# Nanobody substitutions against a naphthalene dioxygenase ferredoxin

The target is the bacterial ferredoxin component of the naphthalene 1,2-dioxygenase/salicylate 5-hydroxylase systems: MTAPEGYVAVKRYDEIPEGGIVPFEVDDDERILVKLEGKIYALSGICTHEYAELAEGDLEDHVIYCPLHGSGFDLETGRVTALPATQPLPVYDVQVVDGVVYVSREPRQG

The starting binder is a nanobody: QVQLQESGGGLVQPGGSLTLSCAASGYTISDYYTGWFRQAPGKENEGVAAISPSGSSTTYADSVKGRFTISRDNAKDTVYLRMNSLKPEDTAIYYCASKDPKERRDKGSQYWGQGTQVTVSS

Modelled complex:
Amino acid sequence: MTAPEGYVAVKRYDEIPEGGIVPFEVDDDERILVKLEGKIYALSGICTHEYAELAEGDLEDHVIYCPLHGSGFDLETGRVTALPATQPLPVYDVQVVDGVVYVSREPRQG
Amino acid sequence: QVQLQESGGGLVQPGGSLTLSCAASGYTISDYYTGWFRQAPGKENEGVAAISPSGSSTTYADSVKGRFTISRDNAKDTVYLRMNSLKPEDTAIYYCASKDPKERRDKGSQYWGQGTQVTVSS
């Protein structure tokens, strides 16, 4: 199966655990996949406050929290939910086709 | 009991200035990150500015950089947002928030004020 235009294949859906945060890269851009309640989210993997890998962070109530200072970001929109970050986290469109997770190369336009 | 109270909002013409205050009670603000969010009519809430517990580090949303300045007076348990060169798109309810830097994922670790209206209109 050829990837949808503007998307890259990342991982099989079944290989991503529920509640899991899985790091990946697109063109040296660090990103994460999150599976929550069966839905796959794709976001930048780097906190917008200070450099920190969000793959090392925590999930609570559809929010990912940065491990360094606890900045919170909404999984769906990337909007800041908890200080100290003030800039939203880039989010990416996801398609699951034939059990394969595809992520858009470009961030979702807000 | 913990409370954050914003003040200083109002009506101002484009190009004007306002200073918002956020006064804290029931806890020691100097141990917390404090910052401002805003919500414009029909829009989602967005971060505006944040200041570290000591005041040594500040961050700003790109839309307000160079126009807004956050500061704190820990002796008065108060954080300020000085807003210059105001534009109609700055019209929003501005909320103060305060976050315990030692609590990484408990949503109850961030306190919110009630909000103060800022309206920029000719």

The target site combines strand residues, including Asp58, Glu60, Tyr65 and Gly70, with loops bearing His49, His69 and the stretch from Arg79 to Gln87. Numbering is sequential along each chain. All structures and outcomes here are model predictions, untested by experiment. Each step alters the binder and is compared with the baseline, the best design so far.

## 1. Positions 106 and 110

Tyrosine comes in place of Asp106, which grazes target Glu60, and isoleucine in place of Gln110, which hydrogen-bonds to the target backbone at Thr81 and Leu83. Predicted binding is far weaker. No reliable pose emerges; isoleucine's inability to form those bonds may contribute.

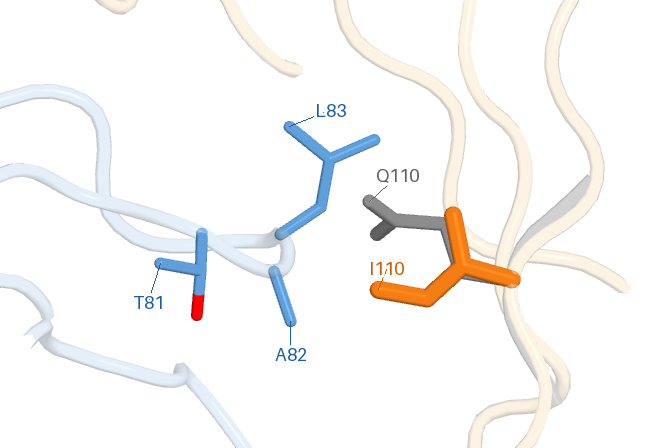
Isoleucine (orange) in place of Gln110 (gray), overlaid on the baseline pose near target Thr81, Ala82 and Leu83 (blue). Throughout, dashed lines are the polar contacts of just the one model drawn; only those that persist from model to model count as bonds in the text.

## 2. Positions 33, 50 and 98

This step puts phenylalanine in place of Tyr33, isoleucine in place of Ala50 and glycine in place of Ser98. Tyr33 and Ala50 rest on target Pro84, Tyr33 also meets target His69, and Ser98 brushes target Leu83. The variant ranks far worse. Its placement is uncertain, though crowding by isoleucine is plausible.

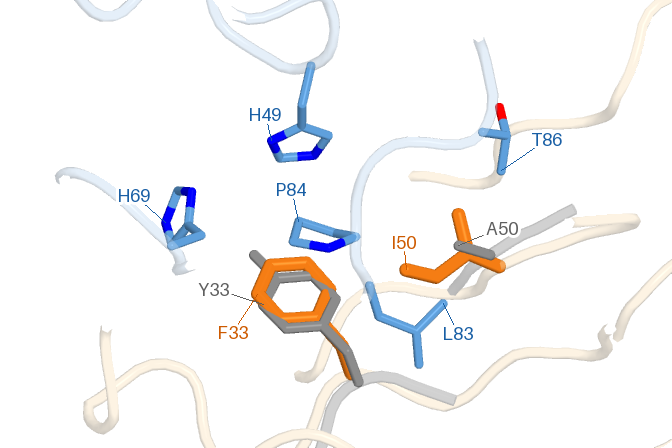
Phenylalanine 33 and isoleucine 50 near target His69 and Pro84.

## 3. Positions 33, 59 and 105

Glycine stands in place of Tyr33, and phenylalanine in place of both Thr59 and Arg105. The originals respectively cover target His69 and Pro84, bond to Pro84's backbone, and pair with target Asp58. Computed binding goes down sharply. No pose is dependable, perhaps because three contacts change together.

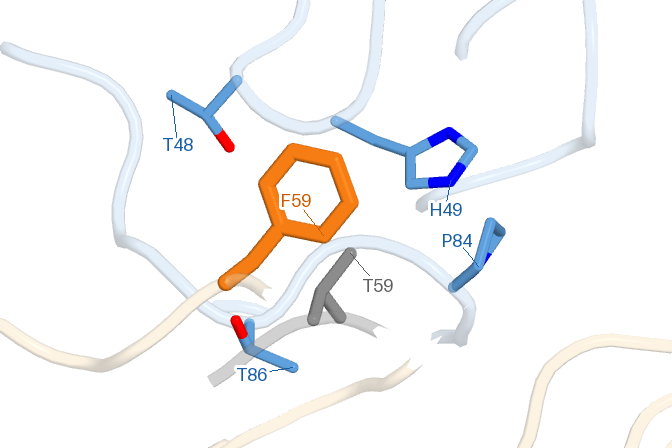
Phenylalanine 59 near target His49, Pro84 and Thr86.

## 4. Positions 103 and 106

Isoleucine goes in place of Glu103, which lacks steady contacts, and glycine in place of Asp106, beside target Glu60. The design ranks better and becomes the baseline. Gly106's backbone hydrogen-bonds to target Tyr65, and binder Arg105 gains a salt bridge to target Glu60, while binder Lys107 loses one to target Asp61. Ile103 makes no lasting contact. Removing two carboxylates probably eases repulsion from this acidic strand.

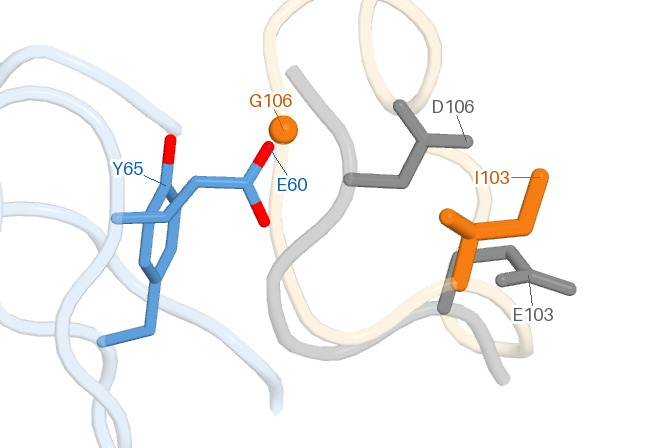
Glycine 106 and isoleucine 103 with target Glu60 and Tyr65.

## 5. Positions 50 and 59

Valine appears in place of both Ala50, which lies against target Pro84, and Thr59, which bonds to its backbone. The pair is predicted to impair binding greatly. Val50 reaches target Leu83, Pro84 and Thr86, but Val59 only skims Thr86, and binder Asp62 loses a hydrogen bond to target Gln87. Extra packing apparently cannot compensate for the disturbed polar contacts.

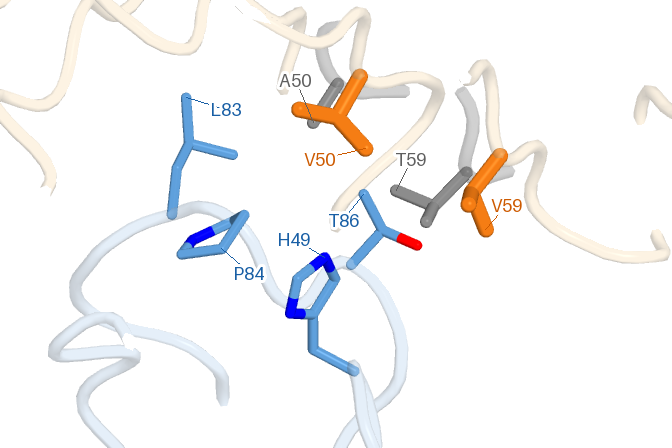
Valines 50 and 59 near target Leu83, Pro84 and Thr86.

## 6. Positions 99 and 105

Histidine enters in place of Lys99, which bonds to target Gly70's backbone and lies against target Leu83. Tyrosine enters in place of Arg105, the partner of target Asp58 and Glu60. Predicted binding is much weaker. His99 bonds to target His69's backbone but leaves Leu83, possibly for lack of reach. Tyr105 packs against target Asp58 and Tyr65 without salt bridges.

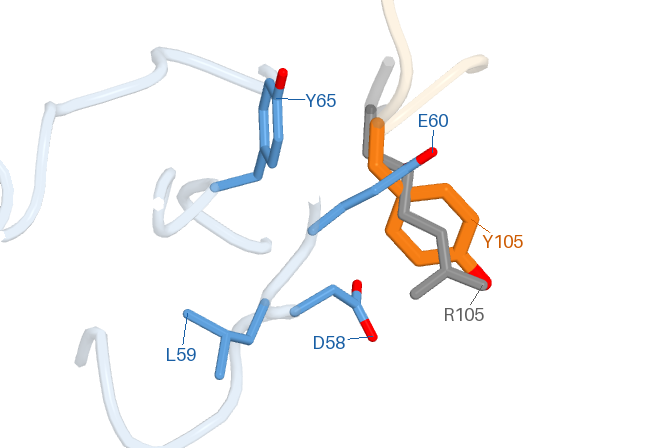
Tyrosine 105 near target Asp58, Glu60 and Tyr65.

## 7. Positions 35, 59 and 106

Here serine is in place of Gly35, arginine in place of Thr59 and tyrosine in place of Gly106. The originals respectively graze target Leu83 and hydrogen-bond to target Pro84 and Tyr65. This combination ranks far worse. It has no convincing pose, and since all three residues grow, crowding is possible.

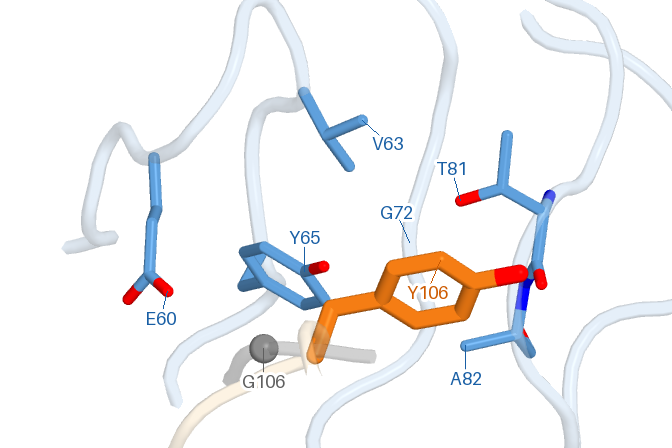
Tyrosine 106 overlaid on the baseline pose near target Glu60 and Tyr65.

## 8. Positions 103, 105 and 106

The substitutions are arginine in place of the contact-free Ile103, tyrosine in place of Arg105, which bridges target Asp58 and Glu60, and serine in place of Gly106, bonded to target Tyr65. Computed binding goes down. Arg103 finds no partner, Tyr105 hydrogen-bonds to Asp58, and Ser106 lacks the Tyr65 bond. The loop may prefer glycine's flexibility.

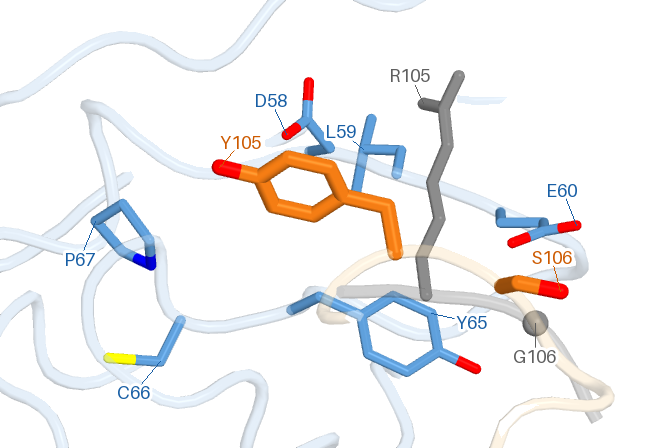
Tyrosine 105 and serine 106 near target Asp58, Glu60 and Tyr65.

## 9. Positions 56 and 105

Aspartate comes in place of Ser56, which has no steady partner, and tyrosine in place of Arg105, salt-bridged to target Asp58 and Glu60. The pair is predicted to improve binding and is carried forward. Tyr105 lies across target Asp58, Glu60 and Tyr65, although binder Gly106 loses its Tyr65 bond. Broad ring packing may replace charge pairing, but Asp56, without contacts, could also contribute. The earlier losses with Tyr105 probably reflect its accompanying substitutions.

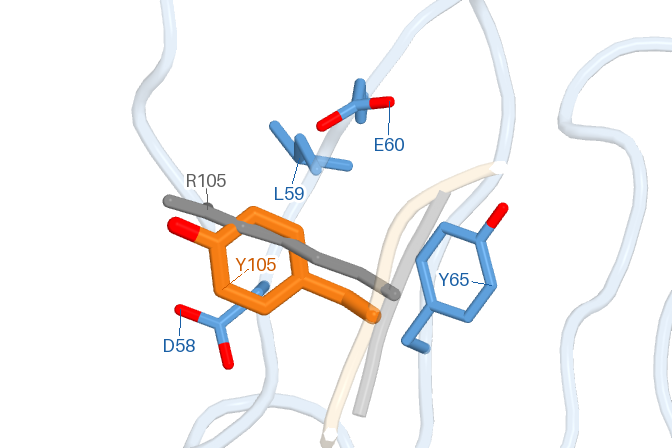
Tyrosine 105 beside target Asp58, Leu59, Glu60 and Tyr65.

## 10. Positions 33, 59 and 99

Methionine goes in place of Tyr33, arginine in place of Thr59 and valine in place of Lys99. Together the originals engage target His69, Gly70, Leu83, Pro84 and Thr86. The variant ranks far worse. With no trustworthy pose, blame cannot be apportioned among these central positions.

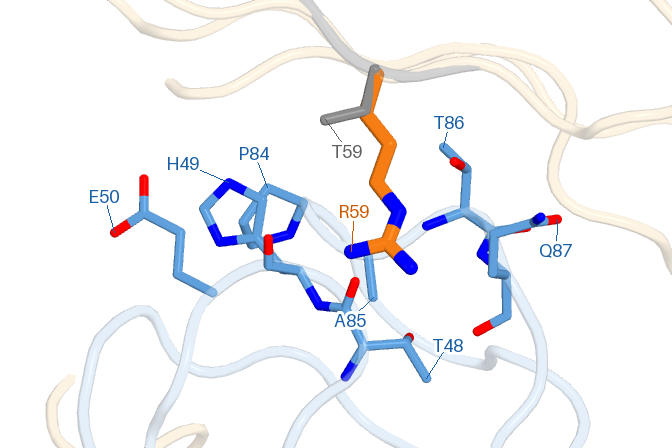
Arginine 59 overlaid on the baseline pose near target His49, Pro84 and Thr86.

## 11. Positions 28, 34 and 99

Serine stands in place of both Thr28, which has no steady contact, and Thr34, which brushes target Leu83. Glycine stands in place of Lys99, against target Gly70 and Leu83. Predicted binding is far weaker. The serines change little, but Gly99 loses its hold and binder Gln110 loses its bond to target Thr81. The missing long side chain is the likeliest cause.

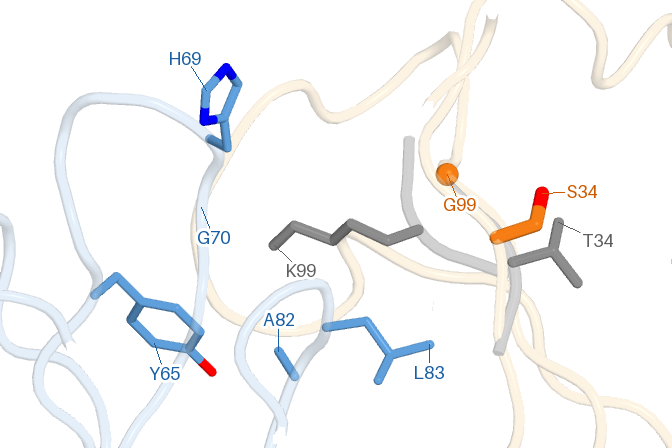
Glycine 99 and serine 34 near target Gly70 and Leu83.

## 12. Positions 105 and 106

This step puts methionine in place of Tyr105, which spans target Asp58, Glu60 and Tyr65, and valine in place of Gly106, which skims the latter two. Computed binding goes down. Met105 retains only Asp58, and binder Lys99 loses its bond to target Gly70. Lost coverage or a stiffer loop could be responsible.

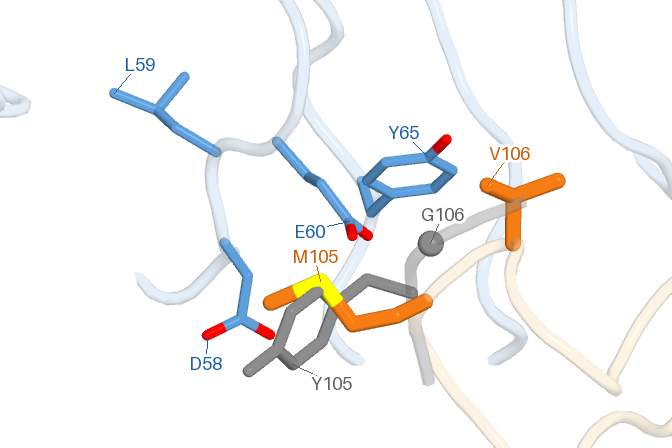
Methionine 105 and valine 106 near target Asp58, Glu60 and Tyr65.

## 13. Positions 35 and 99

Isoleucine enters in place of Gly35, close to target Leu83, and arginine in place of Lys99, bonded to target Gly70. The design ranks far worse. No pose is credible; isoleucine may occupy space that Leu83 needs, although neither substitution is isolated.

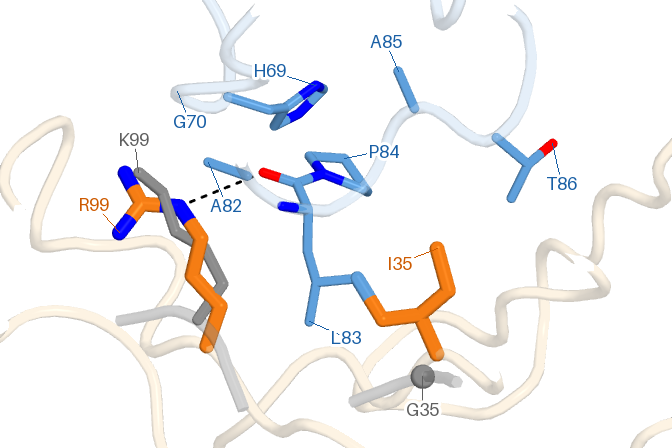
Arginine 99 and isoleucine 35 near target Gly70 and Leu83.

## 14. Positions 105 and 106

Proline comes in place of Tyr105, and serine in place of Gly106, both facing target Glu60 and Tyr65. The change is predicted to impair binding. Pro105 meets target Tyr65 and Gly70 but gives up Asp58 and Glu60, while Ser106 touches only lightly. Both substitutions restrict the backbone, which may hinder the fit.

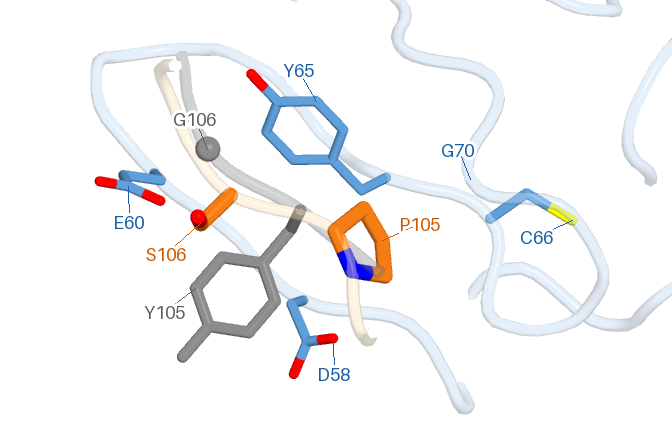
Proline 105 and serine 106 near target Glu60, Tyr65 and Gly70.

## 15. Positions 106 and 107

Serine goes in place of Gly106 and arginine in place of Lys107, both in light contact with target Glu60 and Tyr65. Predicted binding is weaker. Arg107 forms salt bridges with target Glu60 and Asp61, yet binder Lys99 loses its bond to target Gly70. Peripheral charge pairs seem unable to offset a disturbed loop.

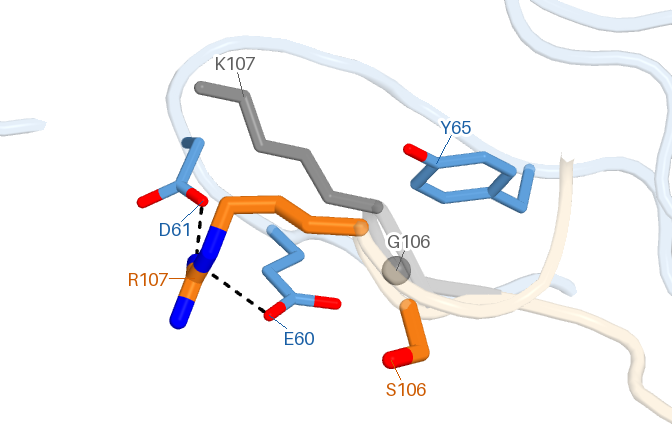
Arginine 107 and serine 106 near target Glu60, Asp61 and Tyr65.

## 16. Positions 59 and 99

Phenylalanine stands in place of Thr59, bonded to target Pro84 and Thr86, and tyrosine in place of Lys99, bonded to target Gly70. Computed binding goes down steeply. The pose is unresolved; rigid rings may fit poorly where slimmer polar groups sat.

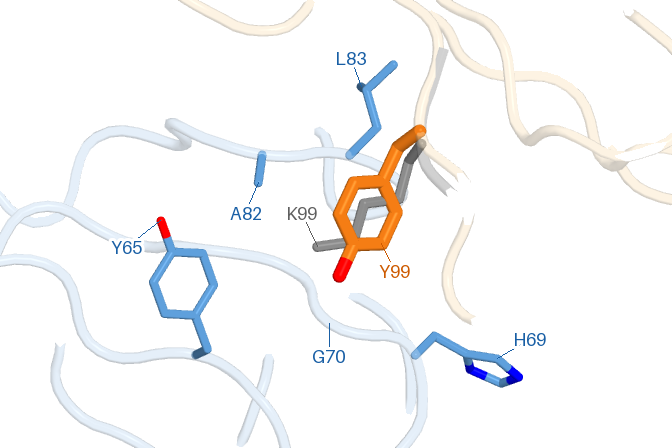
Tyrosine 99 near target His69, Gly70 and Leu83.

## 17. Positions 50, 59 and 106

Leucine appears in place of Ala50 and valine in place of Thr59, both at target Pro84, with serine in place of Gly106, near target Tyr65. The variant ranks far worse. No dependable pose remains, perhaps because of added bulk and the loss of threonine's hydroxyl.

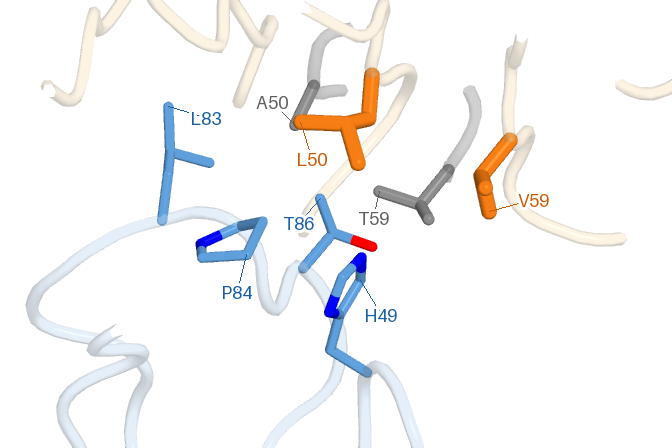
Leucine 50 and valine 59 near target Pro84 and Thr86.

## 18. Positions 50 and 59

Isoleucine enters in place of Ala50, against target Pro84, and leucine in place of Thr59, bonded to target Pro84 and Thr86. Predicted binding is much weaker. The binder cannot be placed reliably, again suggesting little room for larger hydrophobic groups here.

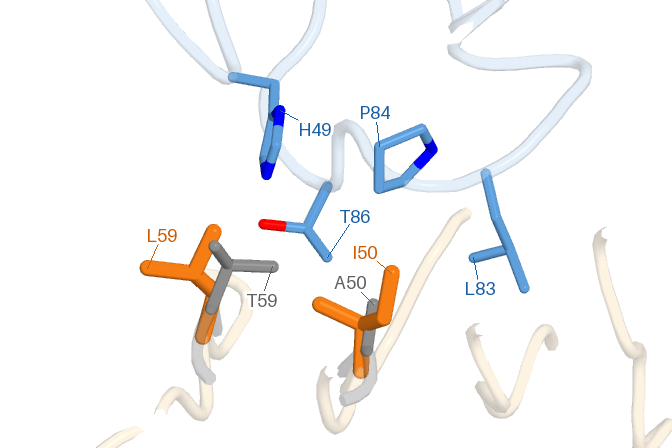
Isoleucine 50 and leucine 59 near target His49, Pro84 and Thr86.

## 19. Positions 33, 99 and 108

Phenylalanine comes in place of Tyr33, on target His69 and Pro84, arginine in place of Lys99, bonded to target Gly70, and glutamate in place of the contact-free Gly108. The design ranks better and is kept. Phe33 preserves the ring contacts, Glu108 finds no partner, and Arg99 bonds to the target backbone at both His69 and Leu83. Its guanidinium may tie two target loops together, though its contribution is not isolated. The losses in steps 2 and 13 therefore probably stem from the other substitutions there.

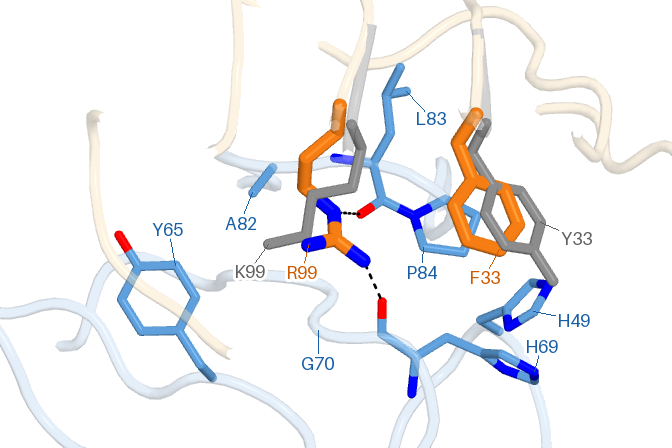
Arginine 99 and phenylalanine 33 near target His69, Gly70, Leu83 and Pro84.

## What the predictions favor

The best design ranks far better than the start and has a confidently predicted interface. It carries Phe33, Asp56, Arg99, Ile103, Tyr105, Gly106 and Glu108: QVQLQESGGGLVQPGGSLTLSCAASGYTISDYFTGWFRQAPGKENEGVAAISPSGDSTTYADSVKGRFTISRDNAKDTVYLRMNSLKPEDTAIYYCASRDPKIRYGKESQYWGQGTQVTVSS

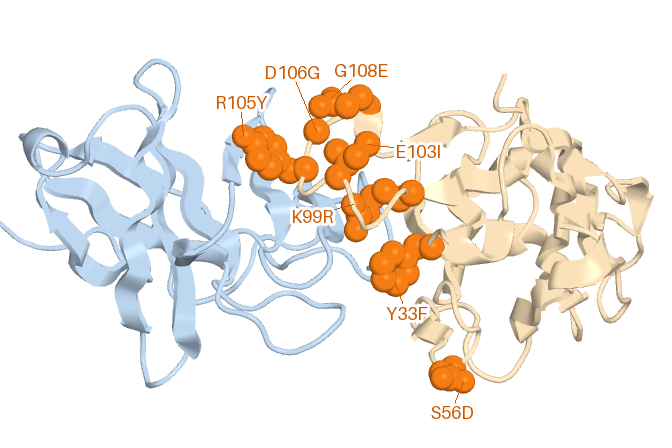
The final complex, with the target pale blue, the binder pale orange and substituted side chains as orange spheres.

Around target His69, Leu83 and Pro84, the predictions favor an aromatic ring at binder position 33, a long basic side chain at 99, and small residues at 35 and 50. Binder Thr59, which finally packs against target His49 and Thr86, appears worth keeping, as does Gln110 with its bonds to the target backbone. The framework also contributes: binder Phe37 covers target Val80 and Leu83, and binder Glu44 and Asp62 engage target Arg79 and Gln87 respectively.

Along the target's acidic strand, the favored binder arrangement is Arg104 pairing with target Asp58, followed by tyrosine at 105 and glycine at 106. Because substitutions always came in groups, individual preferences remain inferences. On that evidence, the predictions discourage enlarging positions 35, 50 or 106, replacing Thr59, shortening 99, and trading central hydrogen bonds for peripheral salt bridges.